Biochemist: The target is pyrroloquinoline quinone biosynthesis protein PqqD: MQLNILNKKPKRLWEWREYKKGSLIENGIVLNKTATFIWKLCDGKRSVNQIIREVLKKYNTSEERVKGDVLDWIETLLKEKTIELN

The starting antibody Fv, numbered sequentially along its heavy (H:) and light (L:) chains, is: VH: EVQLVESGPALVKPTQTLTLTCSFSGFSLSTSLVAISWIRQPPGKALEWLALILSYGDIEYITYSSSLKTRLTISKDTSKSQVVLTMTNMDPVDTATYYCARLRAPSPYHRFVLDLWGRGTLVTVSS VL: QPVLTQPPSASGTPGQRVTISCSGSSSIMGRNFISWYQQVPGTAPKLLIYGDDERPSGVPDRFSGSKSATSASLAISGLQSEDEADYYCAARDGKDAGGTVFGGGTKLTVL

In silico complex, binder last:
Amino acid sequence: MQLNILNKKPKRLWEWREYKKGSLIENGIVLNKTATFIWKLCDGKRSVNQIIREVLKKYNTSEERVKGDVLDWIETLLKEKTIELN
Amino acid sequence: EVQLVESGPALVKPTQTLTLTCSFSGFSLSTSLVAISWIRQPPGKALEWLALILSYGDIEYITYSSSLKTRLTISKDTSKSQVVLTMTNMDPVDTATYYCARLRAPSPYHRFVLDLWGRGTLVTVSS
Amino acid sequence: QPVLTQPPSASGTPGQRVTISCSGSSSIMGRNFISWYQQVPGTAPKLLIYGDDERPSGVPDRFSGSKSATSASLAISGLQSEDEADYYCAARDGKDAGGTVFGGGTKLTVL
């Protein structure tokens, strides 16, 4: 089912606060700087594929690693009821 | 070895201020993604959450039970591996066992759970 | 009005399966995960279940959790005398990142 996720558009479900080194989501989840970058892109308007492209522009690492890490992150936050996919 | 130990007075008179210390070992509040919470339990009664402090990098977040927030202050001393709770204007109804407990995520980007509790310390409020 | 409601007591005989319920509103239960804590008399609470149905290392698999829209349940199969304890469900208030709401607790007696 991961391939069906790539065209879906994740949307933040919780209020949150940003700090210099990350962010705190109001459900108690703490994000580091990289996860905060991805979290900001979860506006319900960008697909997971588009998010992967934005991460690749910002970080100098392989497409395969970025795709794997973003998909794992998305699935974790879906399981934690922190984002929804449309 | 990972543990938490509460310390403070066993007896407090009404109107006095209670100060409790949670001393912990086996983890660092500043470099570990954990929080410390205080919970109390009056004899024979239910658990009641009091306060939380989260400290990680430049993140510092403190929150209190809404019903008790005007009486509570939580702070940390990272150099001593301690968290301190202060509760003002003590009353006999505040007689309880006070616990400190660790909040920790079971894996990255999961919500925190109270995964480790101290043994608790009984505080009696009596004239 | 408690956010999480538990029956005050439950009982069973050794070998039996018992369940302990924890009720809450659909909005609270839909946005939160339920954890369960075991408190043996005279001791501190211990994490038993988190994430509605996950067991931490060291908790026997005869303990299990489940959740529906308005209710969570702790099940204990193969009941043993050492299971005699108080059991608390807990959730977070979605407005306080880290705040914990406990149920009123259920005293389990093993007959």
């Amino acid at each position: 089912m991961q391939l069906n996720i790539l065209n879906k558009k994740p949307k933040r479900l919780w209020e949150w606060r940003e700090y210099k080194k990350g962010s705190l989501i109001e459900n108690g989840i703490v994000l580091n700087k990289t996860a905060t970058f991805i979290w900001k892109l979860c506006d319900g308007k960008r697909s997971v594929n588009q998010i992967i492209r934005e991460v690749l522009k910002k970080y100098n690492t392989s497409e395969e690693r970025v795709k794997g890490d973003v998909l794992d992150w998305i699935e974790t936050l879906l399981k934690e009821k922190t984002i929804e996919l449309n | 070895e990972v543990q938490l130990v509460e310390s403070g007075p066993a007896l407090v008179k009404p109107t006095q201020t209670l100060t409790l210390t949670c001393s912990f070992s086996g983890f660092s509040l500043s470099t570990s993604l954990v929080a410390i919470s205080w919970i109390r339990q009056p004899p024979g009664k239910a658990l009641e959450w009091l306060a939380l402090i989260l400290s990680y990098g430049d993140i510092e977040y403190i929150t209190y039970s809404s019903s008790l927030k005007t009486r509570l202050t939580i702070s940390k001393d990272t150099s001593k591996s301690q968290v301190v709770l202060t509760m003002t204007n003590m009353d006999p109804v505040d007689t309880a066992t006070y616990y400190c407990a660790r909040l920790r995520a079971p894996s990255p980007y999961h919500r925190f759970v109270l995964d480790l509790w101290g043994r608790g310390t009984l505080v009696t409020v009596s004239s | 009005q408690p956010v999480l409601t538990q029956p005050p007591s439950a009982s069973g005989t050794p070998g039996q399966r018992v369940t302990i319920s924890c009720s809450g509103s659909s909005s609270i239960m839909g946005r939160n995960f339920i954890s369960w804590y075991q408190q043996v008399p005279g001791t501190a609470p211990k994490l038993l279940i988190y994430g509605d149905d996950e067991r931490p290392s060291g908790v026997p698999d005869r303990f299990s959790g489940s959740k529906s829209a308005t209710s969570a349940s702790l099940a204990i199969s193969g009941l043993q005398s050492e299971d005699e304890a108080d059991y608390y469900c807990a959730a977070r208030d979605g407005k306080d990142a880290g705040g914990t709401v406990f149920g009123g607790g259920t005293k389990l007696t093993v007959l």

Structural biologist: All structures and binding effects here come from computation, not experiment.

Biochemist: Is H:p.Ala105Arg, in CDR-H3, worth synthesizing if my goal is tighter binding?

Structural biologist: No, it is predicted to bind worse. The alanine has no steady contact with the target, and with arginine the complex cannot be modelled reliably. A long, charged side chain may be hard to accommodate here, but no specific contact explains the loss.

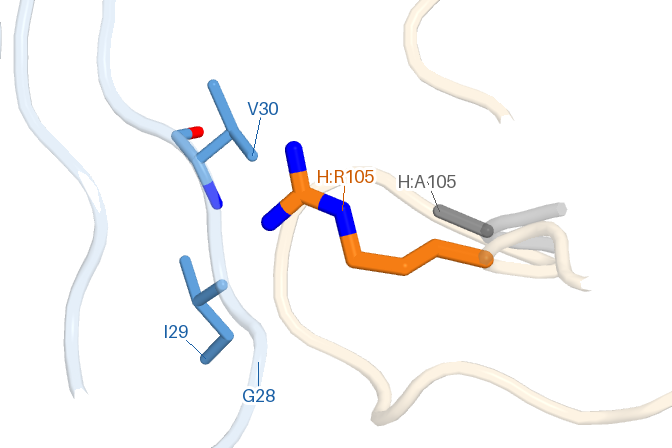
H:p.Ala105Arg overlaid on the parent's pose, with the old side chain gray, the new one orange, and target Gly28, Ile29 and Val30 blue. Throughout, dashed lines are the polar contacts of just the one model drawn; the description keeps to bonds found in a majority of the models.

Biochemist: Describe the change in predicted affinity from L:p.Ala97Asp, in CDR-L3.

Structural biologist: Predicted affinity falls. This alanine also lacks a consistent target contact, and the mutant's placement is uncertain. One possible reason is that a carboxylate is costly to strip of water unless it finds a partner.

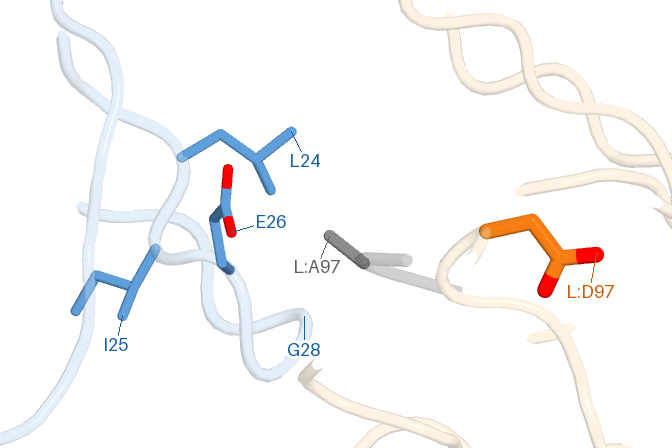
L:p.Ala97Asp on the parent's pose, with target Leu24, Ile25, Glu26 and Gly28.

Biochemist: What does L:p.Phe33Tyr, in CDR-L1, do to binding?

Structural biologist: It weakens predicted binding. The phenylalanine rests against target Glu80 and Lys81, whose side chains offer nonpolar carbon stems beneath their charged tips. Tyrosine adds only a hydroxyl, yet yields no dependable binding mode, suggesting little tolerance for extra length or polarity.

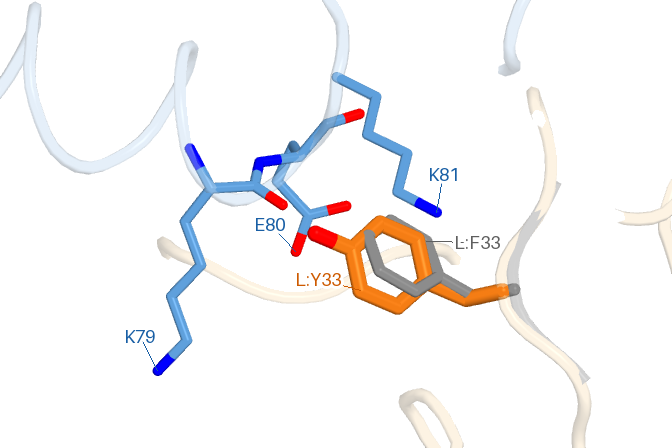
L:p.Phe33Tyr on the parent's pose, with target Lys79, Glu80 and Lys81.

Biochemist: Would L:p.Gly94Phe, in CDR-L3, be worth making for tighter binding?

Structural biologist: No, it is expected to bind worse. The glycine only grazes target Trp14 and Glu26, and the phenylalanine mutant has no well-defined fit. The ring may crowd the site, or the loop may need glycine's backbone freedom.

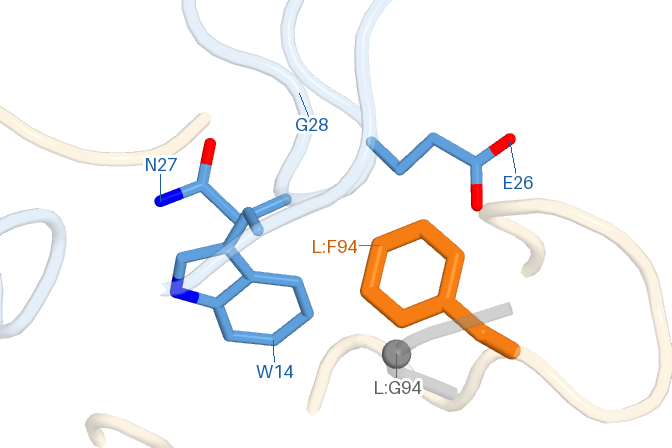
L:p.Gly94Phe on the parent's pose, with target Trp14, Glu26, Asn27 and Gly28.

Biochemist: How does predicted affinity respond to H:p.Asp58Ser, in CDR-H2?

Structural biologist: It falls. The aspartate lies against target Lys20 and Lys21 and hydrogen-bonds to their backbone. Serine is shorter and neutral, so it may not sustain those bonds, although the mutant's model is too uncertain to show this.

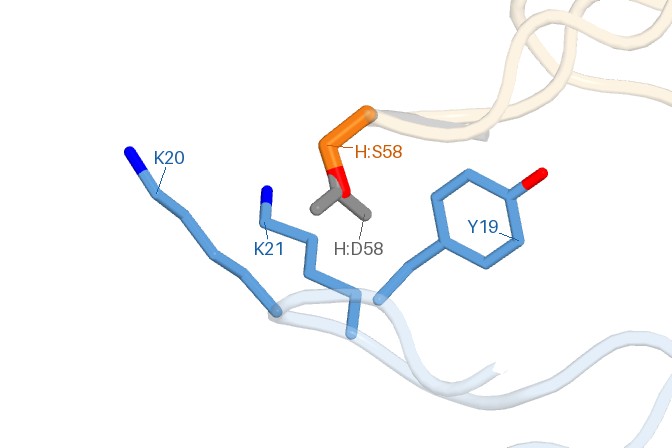
H:p.Asp58Ser on the parent's pose, with target Tyr19, Lys20 and Lys21.

Biochemist: What does L:p.Arg31Ser, in CDR-L1, do to binding?

Structural biologist: It weakens computed binding. The arginine leans on target Trp14, a common pairing of a long cationic side chain with an aromatic ring. Serine offers neither the reach nor the charge, but without a trustworthy mutant complex I cannot tell whether either is responsible.

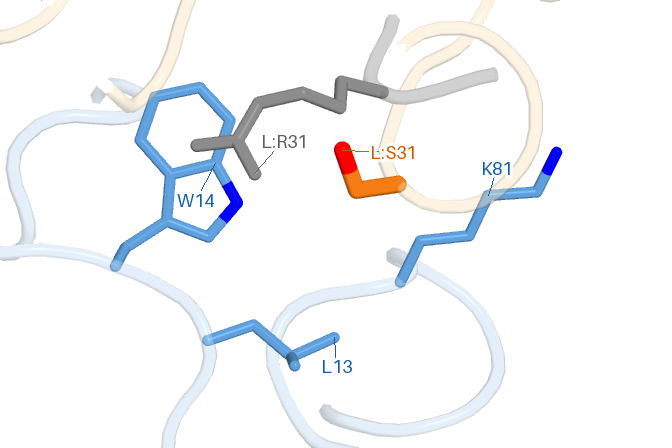
L:p.Arg31Ser with target Leu13, Trp14 and Lys81.

Biochemist: Is H:p.Tyr109Val, in CDR-H3, worth synthesizing?

Structural biologist: No, weaker binding is predicted. The tyrosine packs against target Leu31, Ala35 and Trp73 and hydrogen-bonds to target Asn32. With valine, the antibody finds no convincing position. Presumably a short, branched side chain cannot span that hydrophobic patch, and it has no hydroxyl to offer.

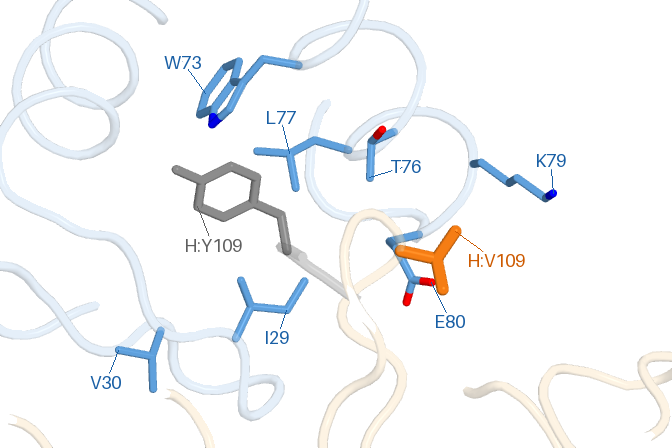
H:p.Tyr109Val on the parent's pose, with target Ile29, Val30, Trp73, Thr76, Leu77, Lys79 and Glu80.

Biochemist: Describe the change in predicted affinity from H:p.Leu33Ile, in CDR-H1.

Structural biologist: Predicted affinity holds steady. Both isomers sit against target Val30, so this hydrophobic contact seems indifferent to where the side chain branches. The substitution is not carried forward.

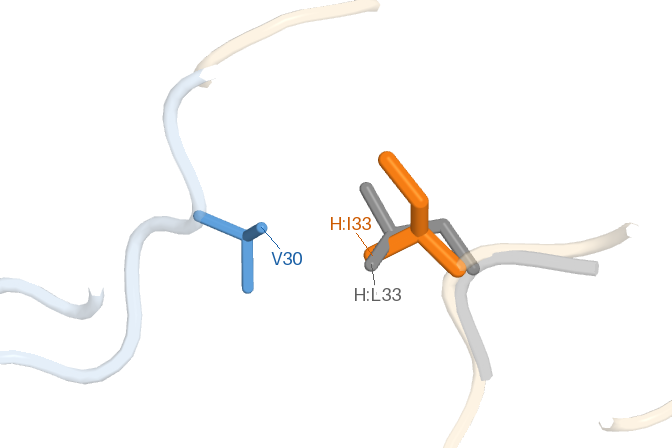
H:p.Leu33Ile with target Val30.

Biochemist: What does L:p.Arg31Tyr do to binding?

Structural biologist: It weakens binding in the prediction. Tyrosine could in principle replace arginine against target Trp14, but no reliable arrangement emerges. Since both serine and tyrosine do worse, simply supplying bulk at this CDR-L1 position appears insufficient.

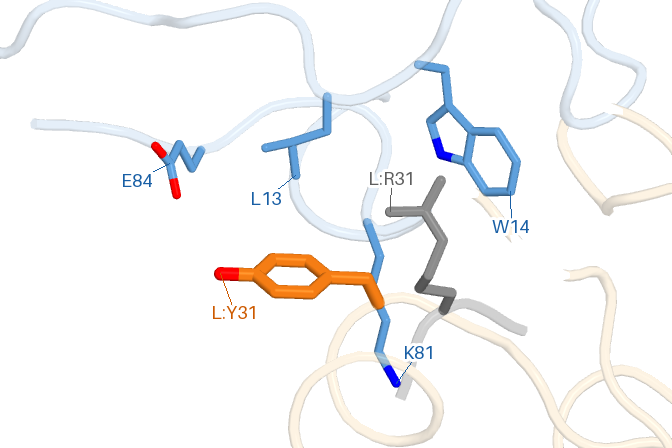
L:p.Arg31Tyr with target Leu13, Trp14, Lys81 and Glu84.

Biochemist: Should I make H:p.His110Gln, in CDR-H3, if I want tighter binding?

Structural biologist: No, it is predicted to bind worse. The histidine lies against target Glu80, whereas the mutant's contacts cannot be assigned with confidence. Glutamine keeps hydrogen-bonding groups, so the flat, compact ring may be what suits this spot.

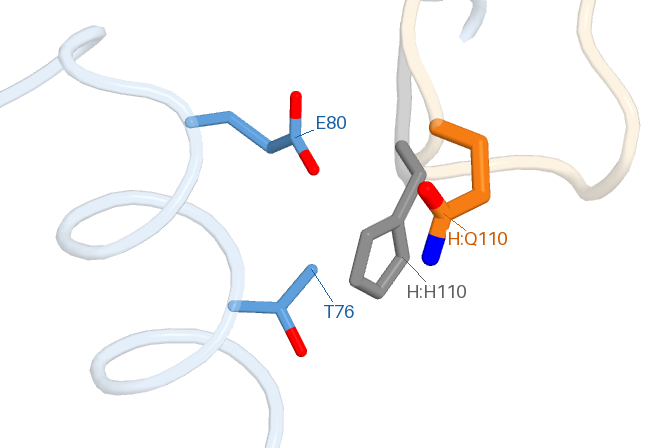
H:p.His110Gln with target Thr76 and Glu80.

Biochemist: How does predicted affinity change with L:p.Arg31His?

Structural biologist: It stays about level. Histidine merely brushes target Trp14, where arginine packs against it, but H:Glu60 gains a backbone hydrogen bond to target Tyr19. That gain may offset the looser contact, so arginine itself seems replaceable. The starting design remains the parent.

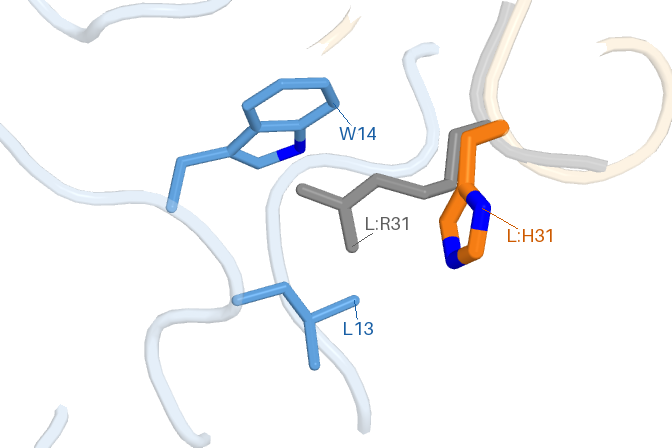
L:p.Arg31His with target Leu13 and Trp14.

Biochemist: What does H:p.Arg111Leu, in CDR-H3, do to binding?

Structural biologist: It weakens modelled binding. The arginine rests on target Asn27 and Ile29, and holds target Glu80 through a salt bridge and hydrogen bonds involving the backbone. The leucine mutant has no clear docking geometry. Its side chain can supply nonpolar surface but neither charge nor hydrogen bonds, which plausibly accounts for the drop.

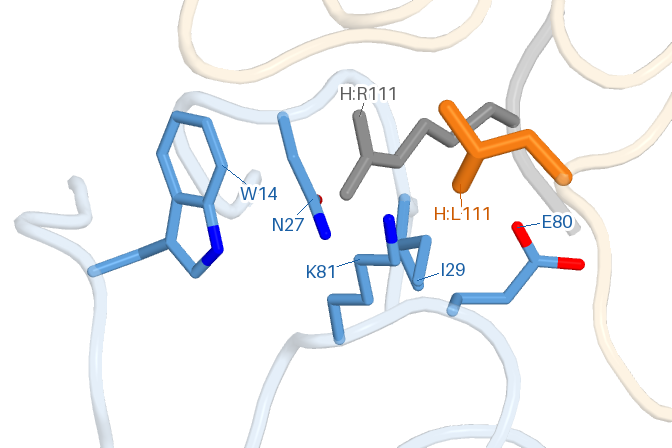
H:p.Arg111Leu with target Trp14, Asn27, Ile29, Glu80 and Lys81.

Biochemist: Is L:p.Asn32Thr, in CDR-L1, worth synthesizing?

Structural biologist: Yes, likely worth it: predicted binding improves, and this mutant becomes the parent. The asparagine scarcely reaches target Lys81, whereas the threonine hydrogen-bonds to it through its own backbone. Because the bond uses the main chain, threonine's branching may help by shaping the loop.

The antibody also shifts on the target. H:Ile59 gains packing with target Leu24, H:Tyr61 with target Glu26, and H:Phe112 with target Asn27. Meanwhile H:Tyr109 gives up its packing with target Leu31 and Ala35 and its hydrogen bond to target Asn32. The benefit may therefore reflect the whole rearrangement as much as the local bond.

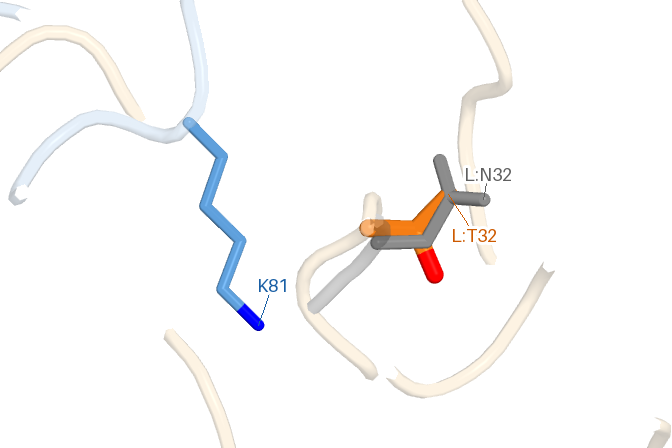
L:p.Asn32Thr with target Lys81, the earlier binder overlaid on the mutant's pose.

Biochemist: Describe the change in predicted affinity from L:p.Arg92Ile, in CDR-L3.

Structural biologist: Predicted affinity falls relative to the new parent. The arginine packs against target Trp14 and hydrogen-bonds to the backbone of target Glu26, while isoleucine makes no lasting contact, probably because it is too short and lacks a side-chain donor.

Elsewhere, H:Tyr56 loses its packing with target Val30, and H:Ile59 with target Leu24. H:Arg111 trades its salt bridge with target Glu80 for a hydrogen bond to that residue's backbone. This suggests that L:Arg92 also helps seat the heavy chain.

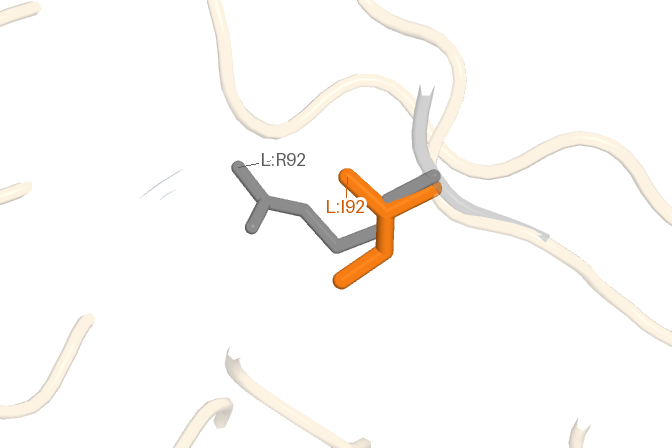
L:p.Arg92Ile, with the parent overlaid on the mutant's pose and no target residue near enough to draw.

Biochemist: What does L:p.Phe33Thr do to binding?

Structural biologist: It greatly weakens predicted binding. In this parent the CDR-L1 ring still lies against target Glu80 and Lys81, and with threonine no credible complex emerges. A small polar side chain probably cannot cover the same surface.

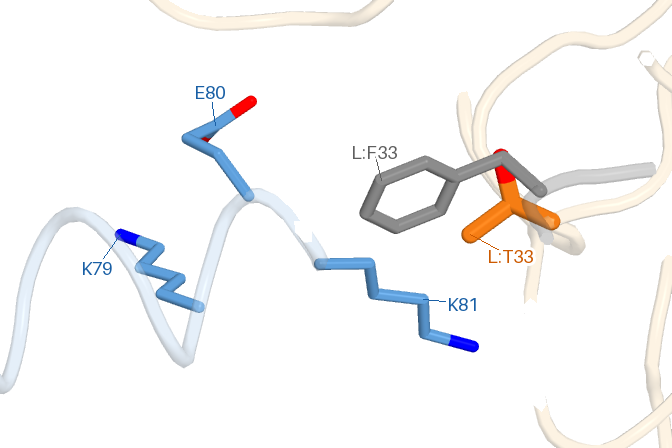
L:p.Phe33Thr on the parent's pose, with target Lys79, Glu80 and Lys81.

Biochemist: Is L:p.Phe33Asp worth making for tighter binding?

Structural biologist: No, it is expected to bind far worse. Aspartate might pair with target Lys81, but it removes the ring and could repel target Glu80, and the mutant's position is unresolved. Together with tyrosine and threonine, this points to a preference for a nonpolar ring despite the charged neighbours.

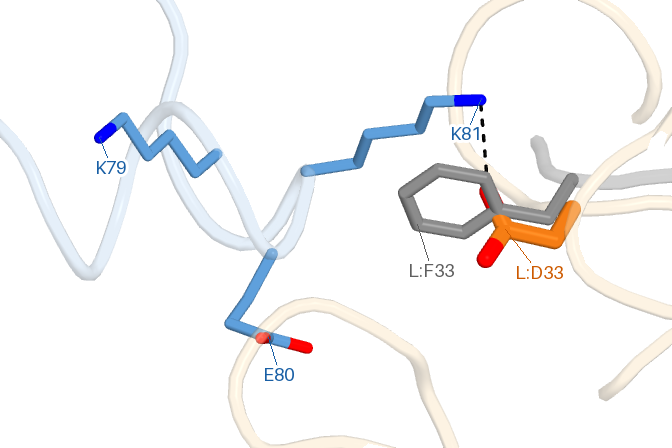
L:p.Phe33Asp with target Lys79, Glu80 and Lys81.

Biochemist: How does predicted affinity respond to H:p.Tyr61Phe, in CDR-H2?

Structural biologist: It rises sharply, and the substitution joins L:p.Asn32Thr in the parent. Tyrosine contacts target Arg17 and Glu26. Phenylalanine keeps those and adds target Glu15, Trp16, Leu24 and Ile25. H:Tyr56 also gains packing with target Leu24, while H:Leu33 loses target Val30.

A buried hydroxyl needs both room and a hydrogen-bonding partner, so removing it probably lets the ring settle more closely against these target strands.

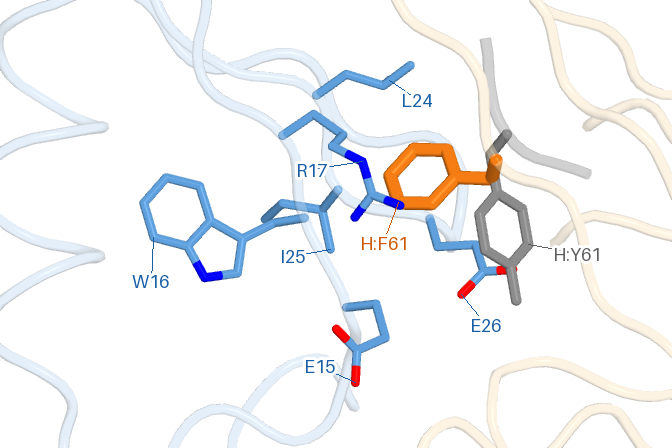
H:p.Tyr61Phe with target Glu15, Trp16, Arg17, Leu24, Ile25 and Glu26.

Biochemist: What does H:p.Tyr56Leu, also in CDR-H2, do to binding?

Structural biologist: It weakens predicted binding severely, so the parent stands. The tyrosine covers target Leu24 and Val30, whereas leucine only skims those residues and target Tyr19. Hydrophobicity alone seems inadequate here, and the ring's reach and broad face are probably needed.

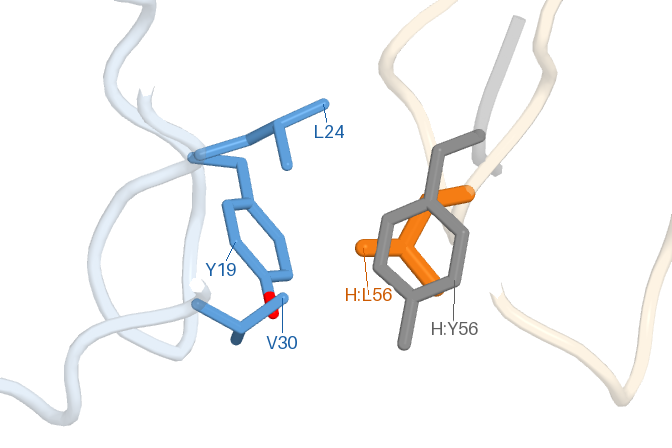
H:p.Tyr56Leu with target Tyr19, Leu24 and Val30.

Biochemist: Which design comes out best overall?

Structural biologist: The one carrying L:p.Asn32Thr + H:p.Tyr61Phe. It is predicted to bind far better than the starting antibody, and its interface is modelled with confidence. Its sequence is: VH: EVQLVESGPALVKPTQTLTLTCSFSGFSLSTSLVAISWIRQPPGKALEWLALILSYGDIEFITYSSSLKTRLTISKDTSKSQVVLTMTNMDPVDTATYYCARLRAPSPYHRFVLDLWGRGTLVTVSS VL: QPVLTQPPSASGTPGQRVTISCSGSSSIMGRTFISWYQQVPGTAPKLLIYGDDERPSGVPDRFSGSKSATSASLAISGLQSEDEADYYCAARDGKDAGGTVFGGGTKLTVL

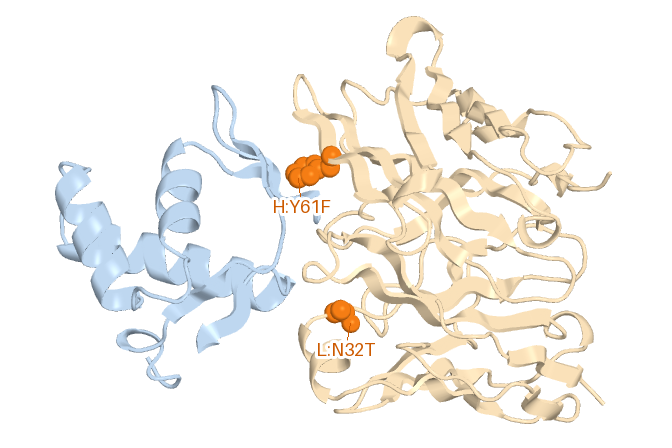
The whole final complex, with the target pale blue, the binder pale orange, and the side chains changed by L:p.Asn32Thr + H:p.Tyr61Phe as orange spheres.

Biochemist: So what does this target want from a binder?

Structural biologist: The predictions favor aromatic and nonpolar packing from CDR-H2 against the target's strands. That means phenylalanine at H:61, against target Glu15 to Arg17 and Leu24 to Glu26, and tyrosine at H:56, over target Leu24 and Val30. H:Ile59 supports them against target Arg17, Tyr19 and Leu24.

Around target Glu80 and Lys81, they favor the plain ring of L:Phe33, a salt bridge from H:Arg111 to the glutamate, and backbone hydrogen bonds from L:Gly30 and L:Thr32 to the lysine. A long arginine at L:92 reaches target Trp14. The final model also pairs L:Lys95 with target Glu84, though no mutant tests that.

They disfavor polar replacements for L:Phe33 and aliphatic ones for H:Tyr56, H:Arg111 or L:Arg92. Judging from the starting design, they also favor keeping H:Asp58, H:Tyr109 and H:His110, having arginine or histidine at L:31, and avoiding added bulk or charge at H:Ala105, L:Gly94 and L:Ala97.